# Substitutions in an antibody Fv modelled against HypA

The target was HypA, a hydrogenase maturation factor from Bacteroidota, possibly represented here by a single domain. All structures were models, and computation alone decided whether a substitution strengthened, weakened or maintained binding.

Target sequence: MKKKHMHELSIAVNIVEIAEEEAKRAGVGEVLEITLEIGSLSGIVREALEFALGEAKKDSVLQNSEIKITEIKAMAKCSSCGNEFEAREVYDPCTKCDNPFSDIISGKDLVVRSIVI

Starting design: VH: EVQLQESGPSLVKPSQTLSLTCSVTGDSLTSRSISWIRKFPGNKLEYMGYILRRGDTSYHPSLKSRISITRDTSKNQHYLQLSSVTTEDTATYYCANSRLSYWGEGTLVTVSA VL: DIVLTQSPATLSVTPGDSVSLSCRASQSIIKYLHWYQQKSHESPRLLIKYANERASGIPSRFSGSGSGTDFTLSINSVETEDFGMYFCQQSYKILYTFGGGTKLEIK

Structure prediction before any mutation:
Amino acid sequence: MKKKHMHELSIAVNIVEIAEEEAKRAGVGEVLEITLEIGSLSGIVREALEFALGEAKKDSVLQNSEIKITEIKAMAKCSSCGNEFEAREVYDPCTKCDNPFSDIISGKDLVVRSIVI
Amino acid sequence: EVQLQESGPSLVKPSQTLSLTCSVTGDSLTSRSISWIRKFPGNKLEYMGYILRRGDTSYHPSLKSRISITRDTSKNQHYLQLSSVTTEDTATYYCANSRLSYWGEGTLVTVSA
Amino acid sequence: DIVLTQSPATLSVTPGDSVSLSCRASQSIIKYLHWYQQKSHESPRLLIKYANERASGIPSRFSGSGSGTDFTLSINSVETEDFGMYFCQQSYKILYTFGGGTKLEIK
């Protein structure tokens, strides 16, 4: 982990590009608000993302936007019994049947939840 | 501190293509959105179009058939081409950043026989 | 297309006077209106962004106000260096438009 938040900067640039493309499609020059969700298993450090966005949003449709960030818990679904449970690690066993095999169904990525124009 | 500088010929004949370069220095990002603006005699400003960081362009409808905005990211240069020029295209041409907070010095292009 | 109409076209004043320049939009642009100064032989200089925020390095004698369709640039106690053209510009729609300008000149 010696990349000095290169991951979060790349994510921030991609978010700005998504917003720019959406603004172009809608014919607007400004975005009022963007809401982001950070999954607990995404590996994203919130403070690093906020810093990266502060730089990346300059000279873009997000320059004067309200940026809301929420953190969400990752959820897994047991491959055996179908139980849905909070996954604190990628390989957590099912909380109901102790099966070690589950699919992460949410909370492993950053998601652009909404863009308000 | 971002700096922008326009360059190209100052005299273009009617029906020819006007070609200008915008050189960007002092930019910490590898790609930048650039806008082109022109100012006519009589102090009227026209936003001509832009190129986004991923290379998508958007052009003023009155220019759409004649304008091309392109770039070379390895040289940090952006290019404006305006085809089939007439004397009505005589103007000072500027490049600027996306939010128009930094402008180049501008270059006067005269279209004359 | 959003038309920005600036008035007056020319404003002749003596240094020390206070003045107001008007920009009216053909539809609401909320606060997405910016003001530029352009002196002879210079590039446009951003003065006010988002109706009322001074750009970096802009003297406090410049201020902006308004929202929706009616916007004002105010210059308190005009200095000799302030003479030149003033333009408004909207960023509400993706292809920006400019006002026709107001020339501030010495009486």

Residues were numbered sequentially along each chain, without an antibody numbering scheme. In the starting model, heavy-chain CDR-H2 lay against a target helix bearing Glu17, Glu20, Glu21 and Lys24. CDR-H3 met the target loop around Asp59 and reached across to Glu30, on a second loop. The light chain covered that second loop, from target Gly27 to Glu30, and also touched target Asn64.

## 1. Light-chain Y32K and Y92F

Light-chain Tyr32, in CDR-L1, rested against target Glu30, while Tyr92, in CDR-L3, shared a backbone hydrogen bond with target Gly29. The mutant scored far below the starting design and could not be placed with confidence. Phenylalanine can make the same backbone bond, so losing the ring at position 32 seemed the likelier cause, though neither substitution was tested alone.

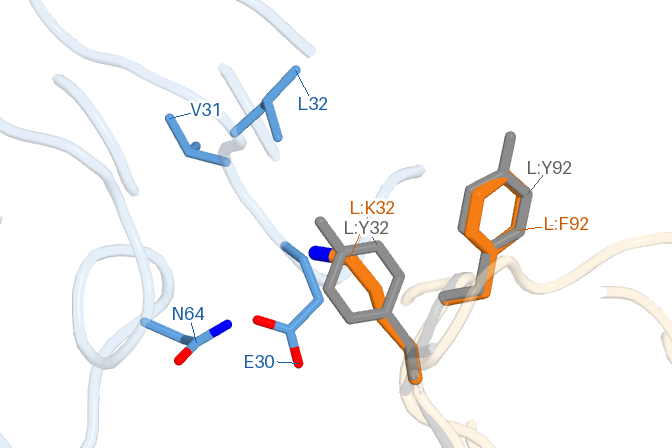
Light-chain Y32K and Y92F overlaid on the earlier pose near target Glu30 and Leu32, with old side chains gray, new ones orange and target residues blue. The close-ups each come from a single predicted structure, whose polar contacts are dashed; only those that persist from model to model count as bonds in the text.

## 2. Light-chain S91I and Y92V

In CDR-L3, light-chain Ser91 hydrogen-bonded to target Glu30, next to the backbone bond between Tyr92 and target Gly29. Replacing both was predicted to be very harmful, and no reliable pose emerged. Isoleucine has no hydroxyl to offer a carboxylate, and two β-branched residues may also have strained the loop.

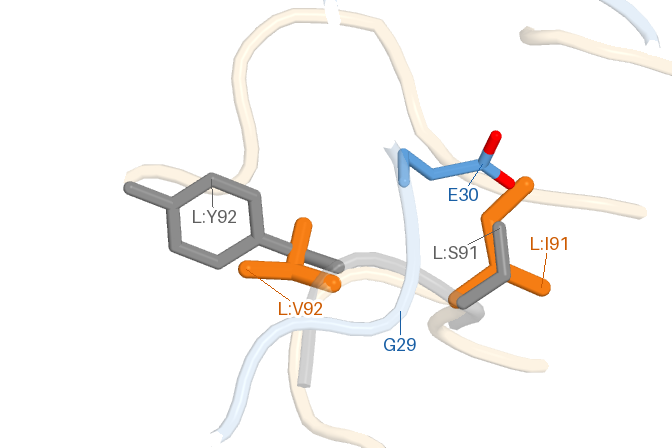
Light-chain S91I and Y92V overlaid on the earlier pose beside target Gly29 and Glu30.

## 3. Light-chain E53Q

Light-chain Glu53, in CDR-L2, only grazed target Asn64. Its substitution was predicted to be harmless but no improvement, and it was not kept. Gln53 hydrogen-bonded to Asn64 and light-chain Tyr50 to target Gln63, while heavy-chain Arg53 lost its bond to the backbone of target Ala56. These small changes may have cancelled out.

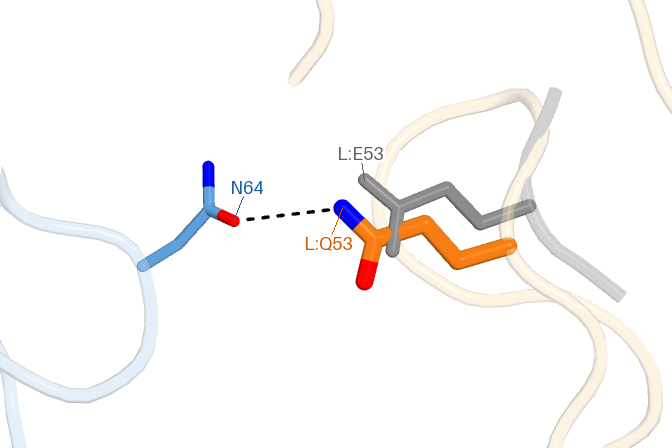
Light-chain E53Q beside target Asn64.

## 4. Heavy-chain R54N

Heavy-chain Arg54, in CDR-H2, formed salt bridges with target Glu17 and Glu21 and a hydrogen bond with target Asn14. The mutant scored level with the starting design and was set aside. Asn54 hardly reached either glutamate, so the original contacts apparently contributed little, as often happens with solvent-exposed salt bridges.

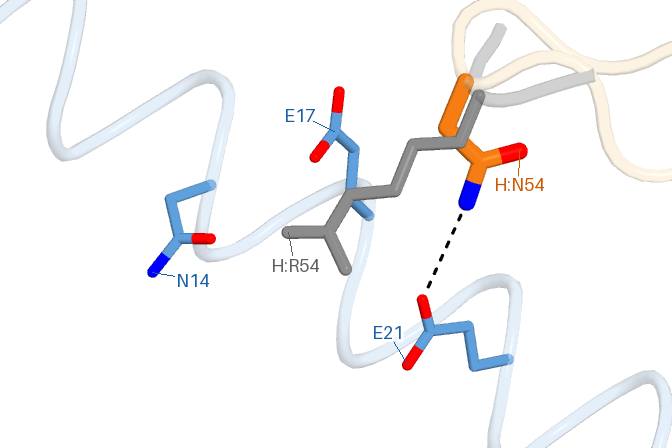
Heavy-chain R54N with target Asn14, Glu17 and Glu21.

## 5. Heavy-chain R53N and light-chain K93S

Heavy-chain Arg53, in CDR-H2, paired with target Glu20 and hydrogen-bonded to the backbone of target Ala56 and Lys58. Light-chain Lys93, in CDR-L3, skimmed target Gly27 to Gly29. Together the substitutions scored far below the starting design, leaving the pose uncertain. Arg53 had more to lose, but both removed positive charge facing an acidic surface.

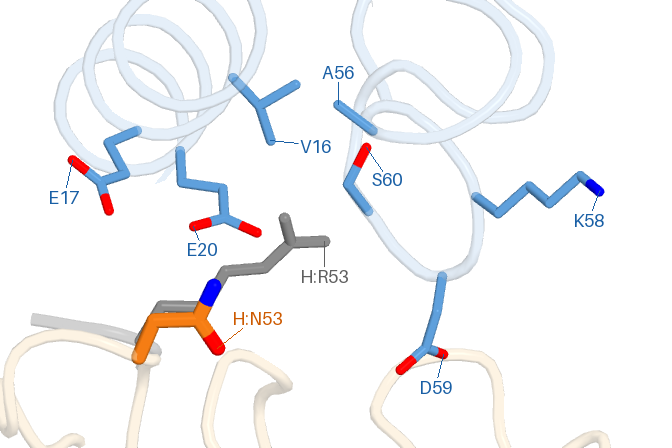
Heavy-chain R53N overlaid on the earlier pose near target Glu20, Ala56 and Lys58.

## 6. Heavy-chain R53N and R99F

Here the replacement of heavy-chain Arg53, the partner of target Glu20, was combined with that of Arg99 in CDR-H3. Arg99 formed a salt bridge with target Glu30, hydrogen-bonded to the backbone of Gly29, and lay along Asp59, Ser60 and Gln63, with its own backbone bonded to Asp59. The pair was predicted to be severely harmful. No dependable pose was found, plausibly because two acidic target residues had lost their partners.

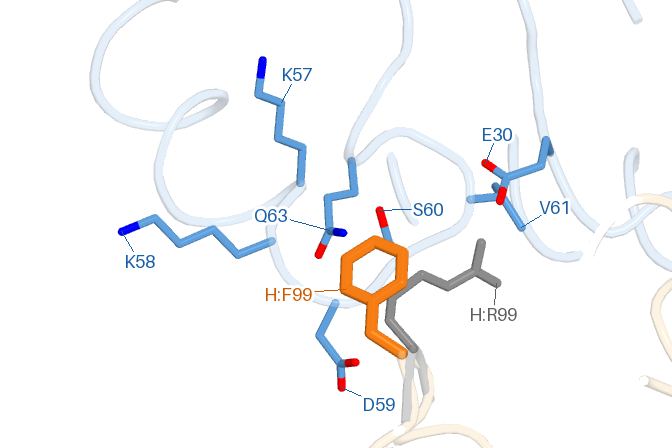
Heavy-chain R99F overlaid on the earlier pose near target Glu30, Asp59, Ser60 and Gln63.

## 7. Heavy-chain R99F

This mutant changed only heavy-chain Arg99, which spanned the target's Glu30 and Asp59 loops. It scored far below the starting design, again without a trustworthy pose. R99F was therefore damaging by itself, probably because a rigid, nonpolar ring could supply neither the charge nor the side-chain hydrogen bonds of arginine.

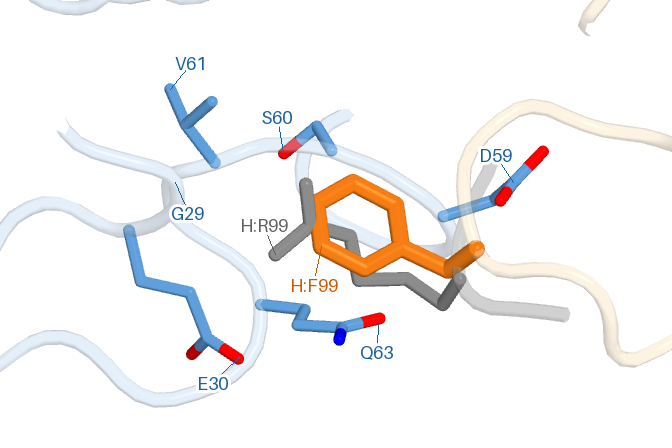
Heavy-chain R99F among target Gly29, Glu30, Asp59, Ser60 and Gln63.

## 8. Heavy-chain R32N

Heavy-chain Arg32, in CDR-H1, formed a salt bridge with target Asp59. The substitution was predicted to be helpful, and the mutant became the running best. Asn32 made no lasting contact with the target, so the contacts did not explain the gain. Possibly the long arginine had crowded an aspartate already held by CDR-H3.

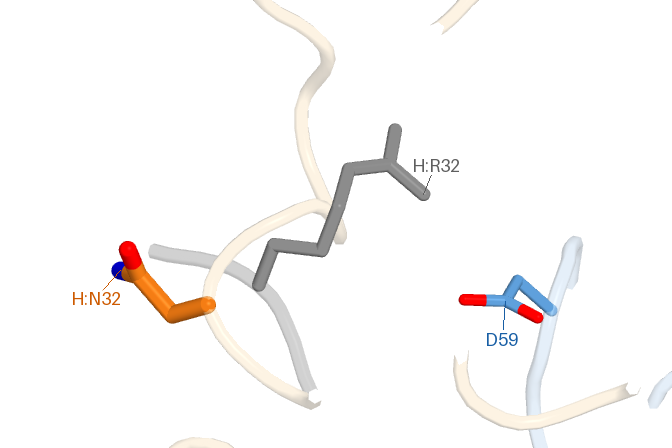
Heavy-chain R32N near target Asp59.

## 9. Heavy-chain S98R

Heavy-chain Ser98, in CDR-H3, sat against target Asp59 and hydrogen-bonded to it through the backbone. This mutant scored above the running best and replaced it, carrying R32N and S98R forward. Arg98 kept the Asp59 contacts and took over the salt bridge to target Glu20 from heavy-chain Arg53, while heavy-chain Asp56 paired with target Lys24. Tying the helix and the Asp59 loop to one residue may have steadied the interface.

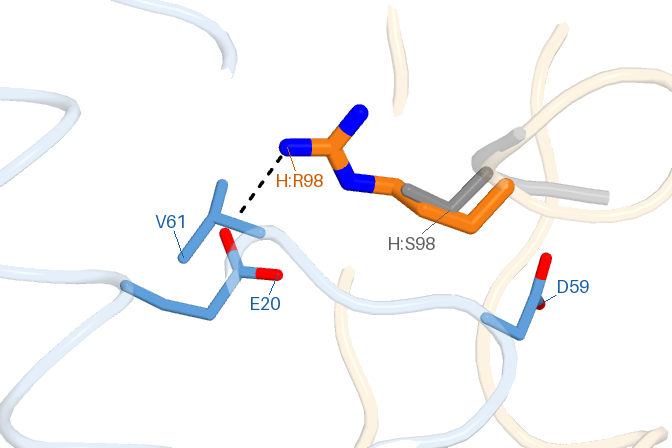
Heavy-chain S98R with target Glu20, Asp59 and Val61.

## 10. Light-chain S91F and I94V

Light-chain Ser91 donated a hydrogen bond to target Glu30. Ile94, also in CDR-L3, nestled against target Ala23, Lys24, Gly27 and Val28 and shared a backbone bond with Gly27. The combination scored below the running best. Phe91 leaned on Glu30 without a hydrogen bond, Val94 retained only the Gly27 contacts, and heavy-chain Asp56 lost its salt bridge to target Lys24. Any of these losses could have mattered.

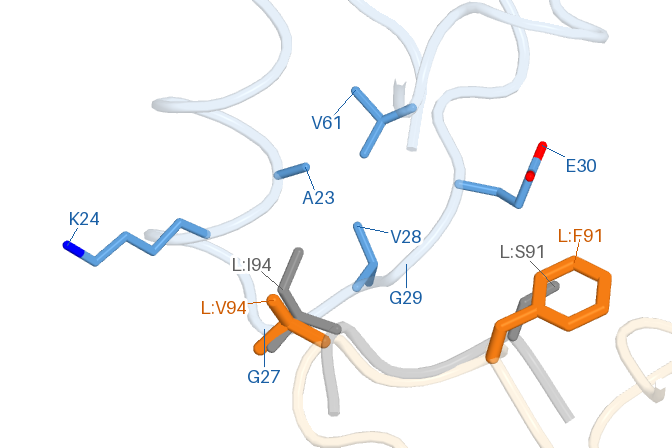
Light-chain S91F and I94V along target Ala23, Lys24 and Gly27 to Glu30.

## 11. Heavy-chain T57V and R99S

Heavy-chain Thr57, in CDR-H2, bonded to target Lys24 through its backbone, and Arg99 still linked the target's Glu30 and Asp59 loops. The two substitutions were predicted to be harmful. Val57 preserved the backbone bond, whereas Ser99 bonded only to Asp59 and no longer reached Gly29 or Glu30. That pointed to position 99 as the probable cause.

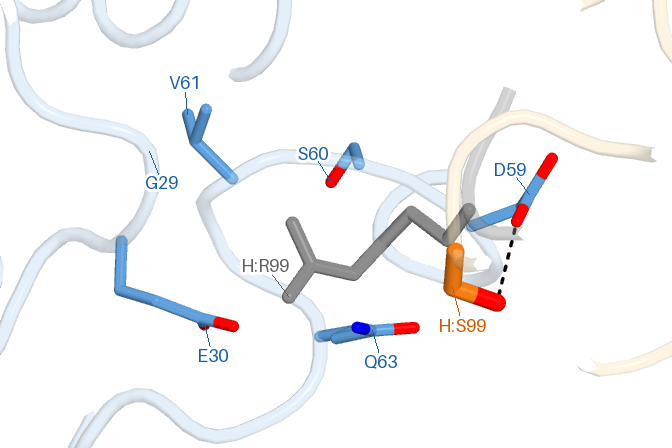
Heavy-chain R99S with target Gly29, Glu30, Asp59 and Ser60.

## 12. Heavy-chain T30R

Heavy-chain Thr30, in CDR-H1, made only glancing contact with target Asp59. The mutant scored about even with the running best, which stayed in place. Arg30 lay against target Lys58 and Asp59 without forming a salt bridge, suggesting that extra contact at this edge was worth little.

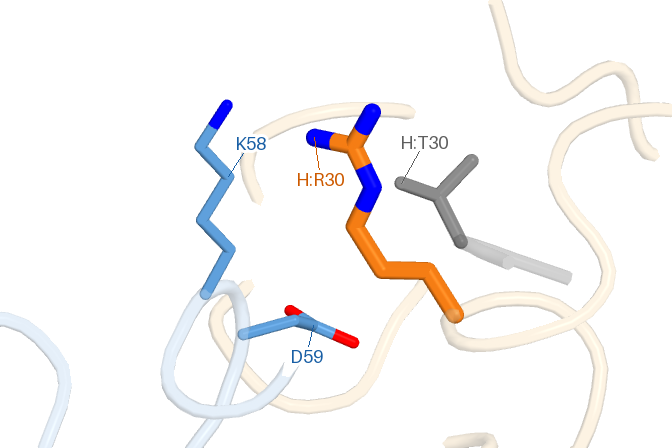
Heavy-chain T30R beside target Lys58 and Asp59.

## 13. Heavy-chain R99S

Heavy-chain Arg99, with its bonds to target Gly29, Glu30 and Asp59, was now changed to serine alone. The result scored below the running best. Ser99 held Asp59 through both backbone and side chain but was too short to reach Glu30. Like phenylalanine it gave up the salt bridge, and its small, polar side chain may explain the milder penalty.

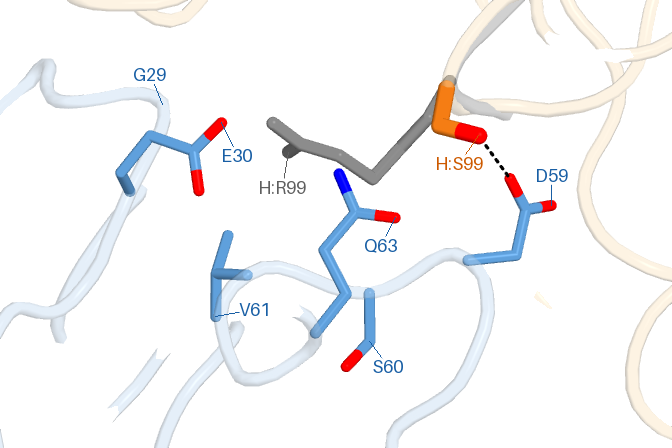
Heavy-chain R99S among target Glu30, Asp59, Ser60 and Gln63.

## 14. Light-chain S91D

Light-chain Ser91, the hydrogen-bond partner of target Glu30, was replaced by aspartate. The predicted effect was strongly harmful. Asp91 scarcely touched Gly29 or Glu30, and heavy-chain Arg99 lost its bond to target Gly29 while gaining one to Ser60. Like isoleucine and phenylalanine, aspartate could not donate the serine's hydrogen bond, and it probably repelled the glutamate as well.

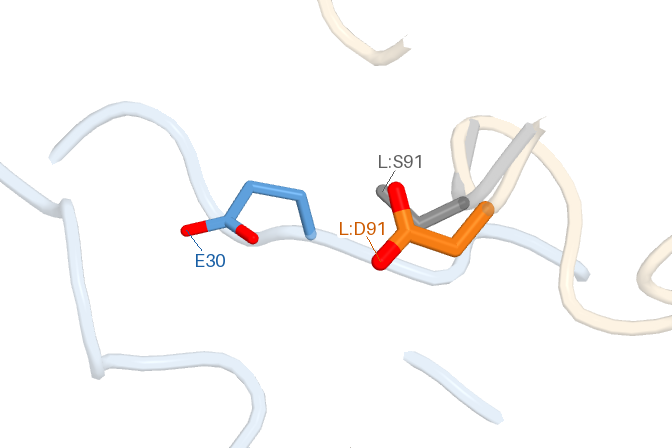
Light-chain S91D next to target Glu30.

## 15. Heavy-chain S33A and S58Y

Heavy-chain Ser33, in CDR-H1, brushed target Asp59, and Ser58, in CDR-H2, brushed target Lys24. The mutant scored above the running best, and both substitutions were carried forward. Ala33 remained marginal, Tyr58 had no persistent target contact, and light-chain Tyr50 stopped resting on target Glu30. These contacts offered no explanation, and neither substitution could be credited separately.

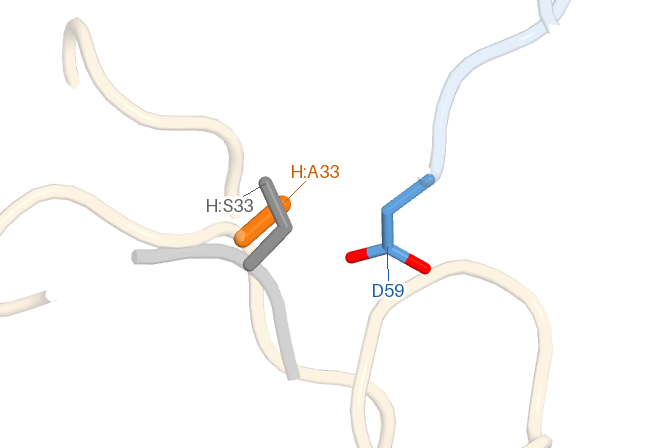
Heavy-chain S33A near target Asp59.

## 16. Light-chain Y92K

Light-chain Tyr92 engaged target Gly29 backbone to backbone. Lysine was predicted to be harmless here, with no advantage, and was not adopted. Lys92 made the same bond, suggesting that the ring was dispensable and that the substitutions accompanying Y92F and Y92V had more likely caused those earlier losses.

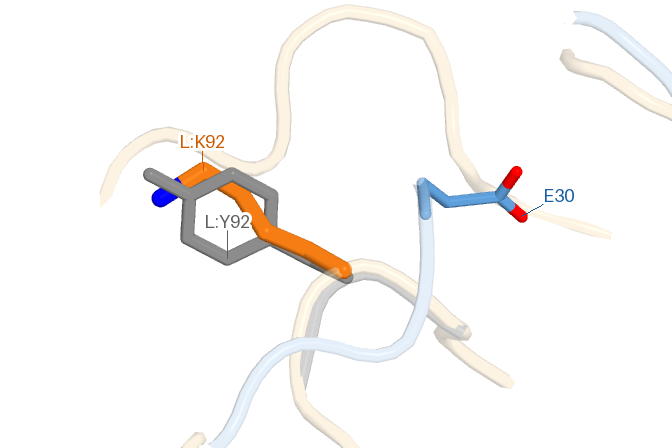
Light-chain Y92K near target Glu30.

## 17. Heavy-chain R98S and light-chain Y50D

Heavy-chain Arg98 linked target Glu20 and Asp59. Light-chain Tyr50, in CDR-L2, hydrogen-bonded to target Gln63 and lay against Asn64. This mutant scored far below the running best and had no well-defined pose. Earlier designs had docked with Ser98, so Y50D probably added to the damage by trading a ring for negative charge near target Glu30.

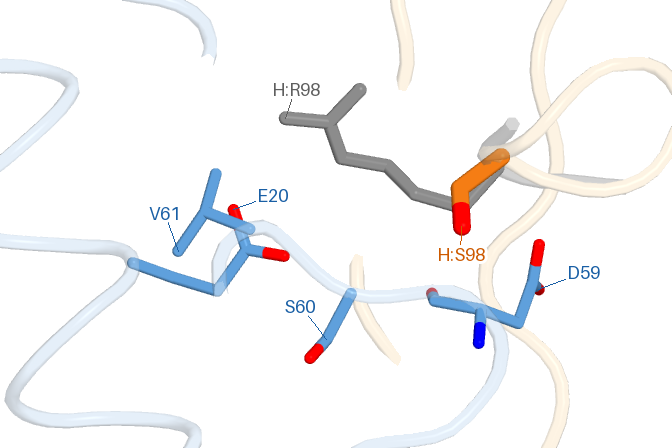
Heavy-chain R98S overlaid on the earlier pose near target Glu20 and Asp59.

## 18. Light-chain K93Y

Light-chain Lys93 only skirted target Gly27, Val28 and Gly29. The mutant scored on a par with the running best and was not kept. Tyr93 touched the same residues just as lightly, so this side chain seemed to matter little.

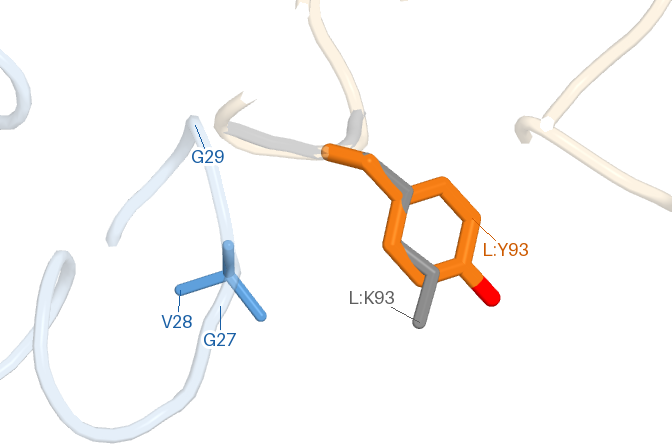
Light-chain K93Y beside target Gly27, Val28 and Gly29.

## The final design and what HypA favored

The best design was mutant 15, carrying heavy-chain R32N, S33A, S58Y and S98R with an unchanged light chain. It scored far above the starting design, and its interface was predicted with confidence.

Final design: VH: EVQLQESGPSLVKPSQTLSLTCSVTGDSLTSNAISWIRKFPGNKLEYMGYILRRGDTYYHPSLKSRISITRDTSKNQHYLQLSSVTTEDTATYYCANRRLSYWGEGTLVTVSA VL: DIVLTQSPATLSVTPGDSVSLSCRASQSIIKYLHWYQQKSHESPRLLIKYANERASGIPSRFSGSGSGTDFTLSINSVETEDFGMYFCQQSYKILYTFGGGTKLEIK

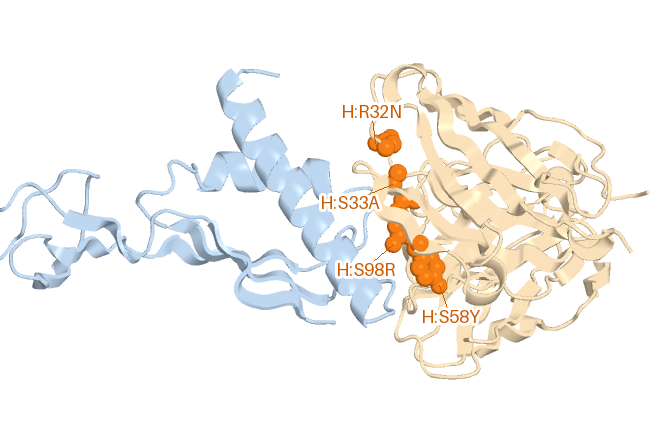
The whole final complex, with the target pale blue, the binder pale orange and the side chains that differ from the start as orange spheres.

The predictions favored a binder that held three acidic target residues: Glu20, Glu30 and Asp59. Arginine suited heavy-chain position 99, where it reached Glu30, and position 98, where it reached Glu20. Both backbones bonded to Asp59, as did heavy-chain Asn97.

On the light chain, the models favored a small, uncharged hydrogen-bond donor at position 91, facing target Glu30. Tyr32, Tyr50 and Ile94 looked worth keeping for their packing, although each was changed only alongside another residue. Light-chain position 92 bonded through its backbone and accepted lysine, and position 93 accepted tyrosine.

The predictions argued against negative charge beside target Glu30, and against aromatic or short residues at heavy-chain position 99. They also gave no support to adding arginines indiscriminately: those at heavy-chain positions 30 and 54 made little difference, and asparagine was preferred at position 32 despite the loss of a salt bridge.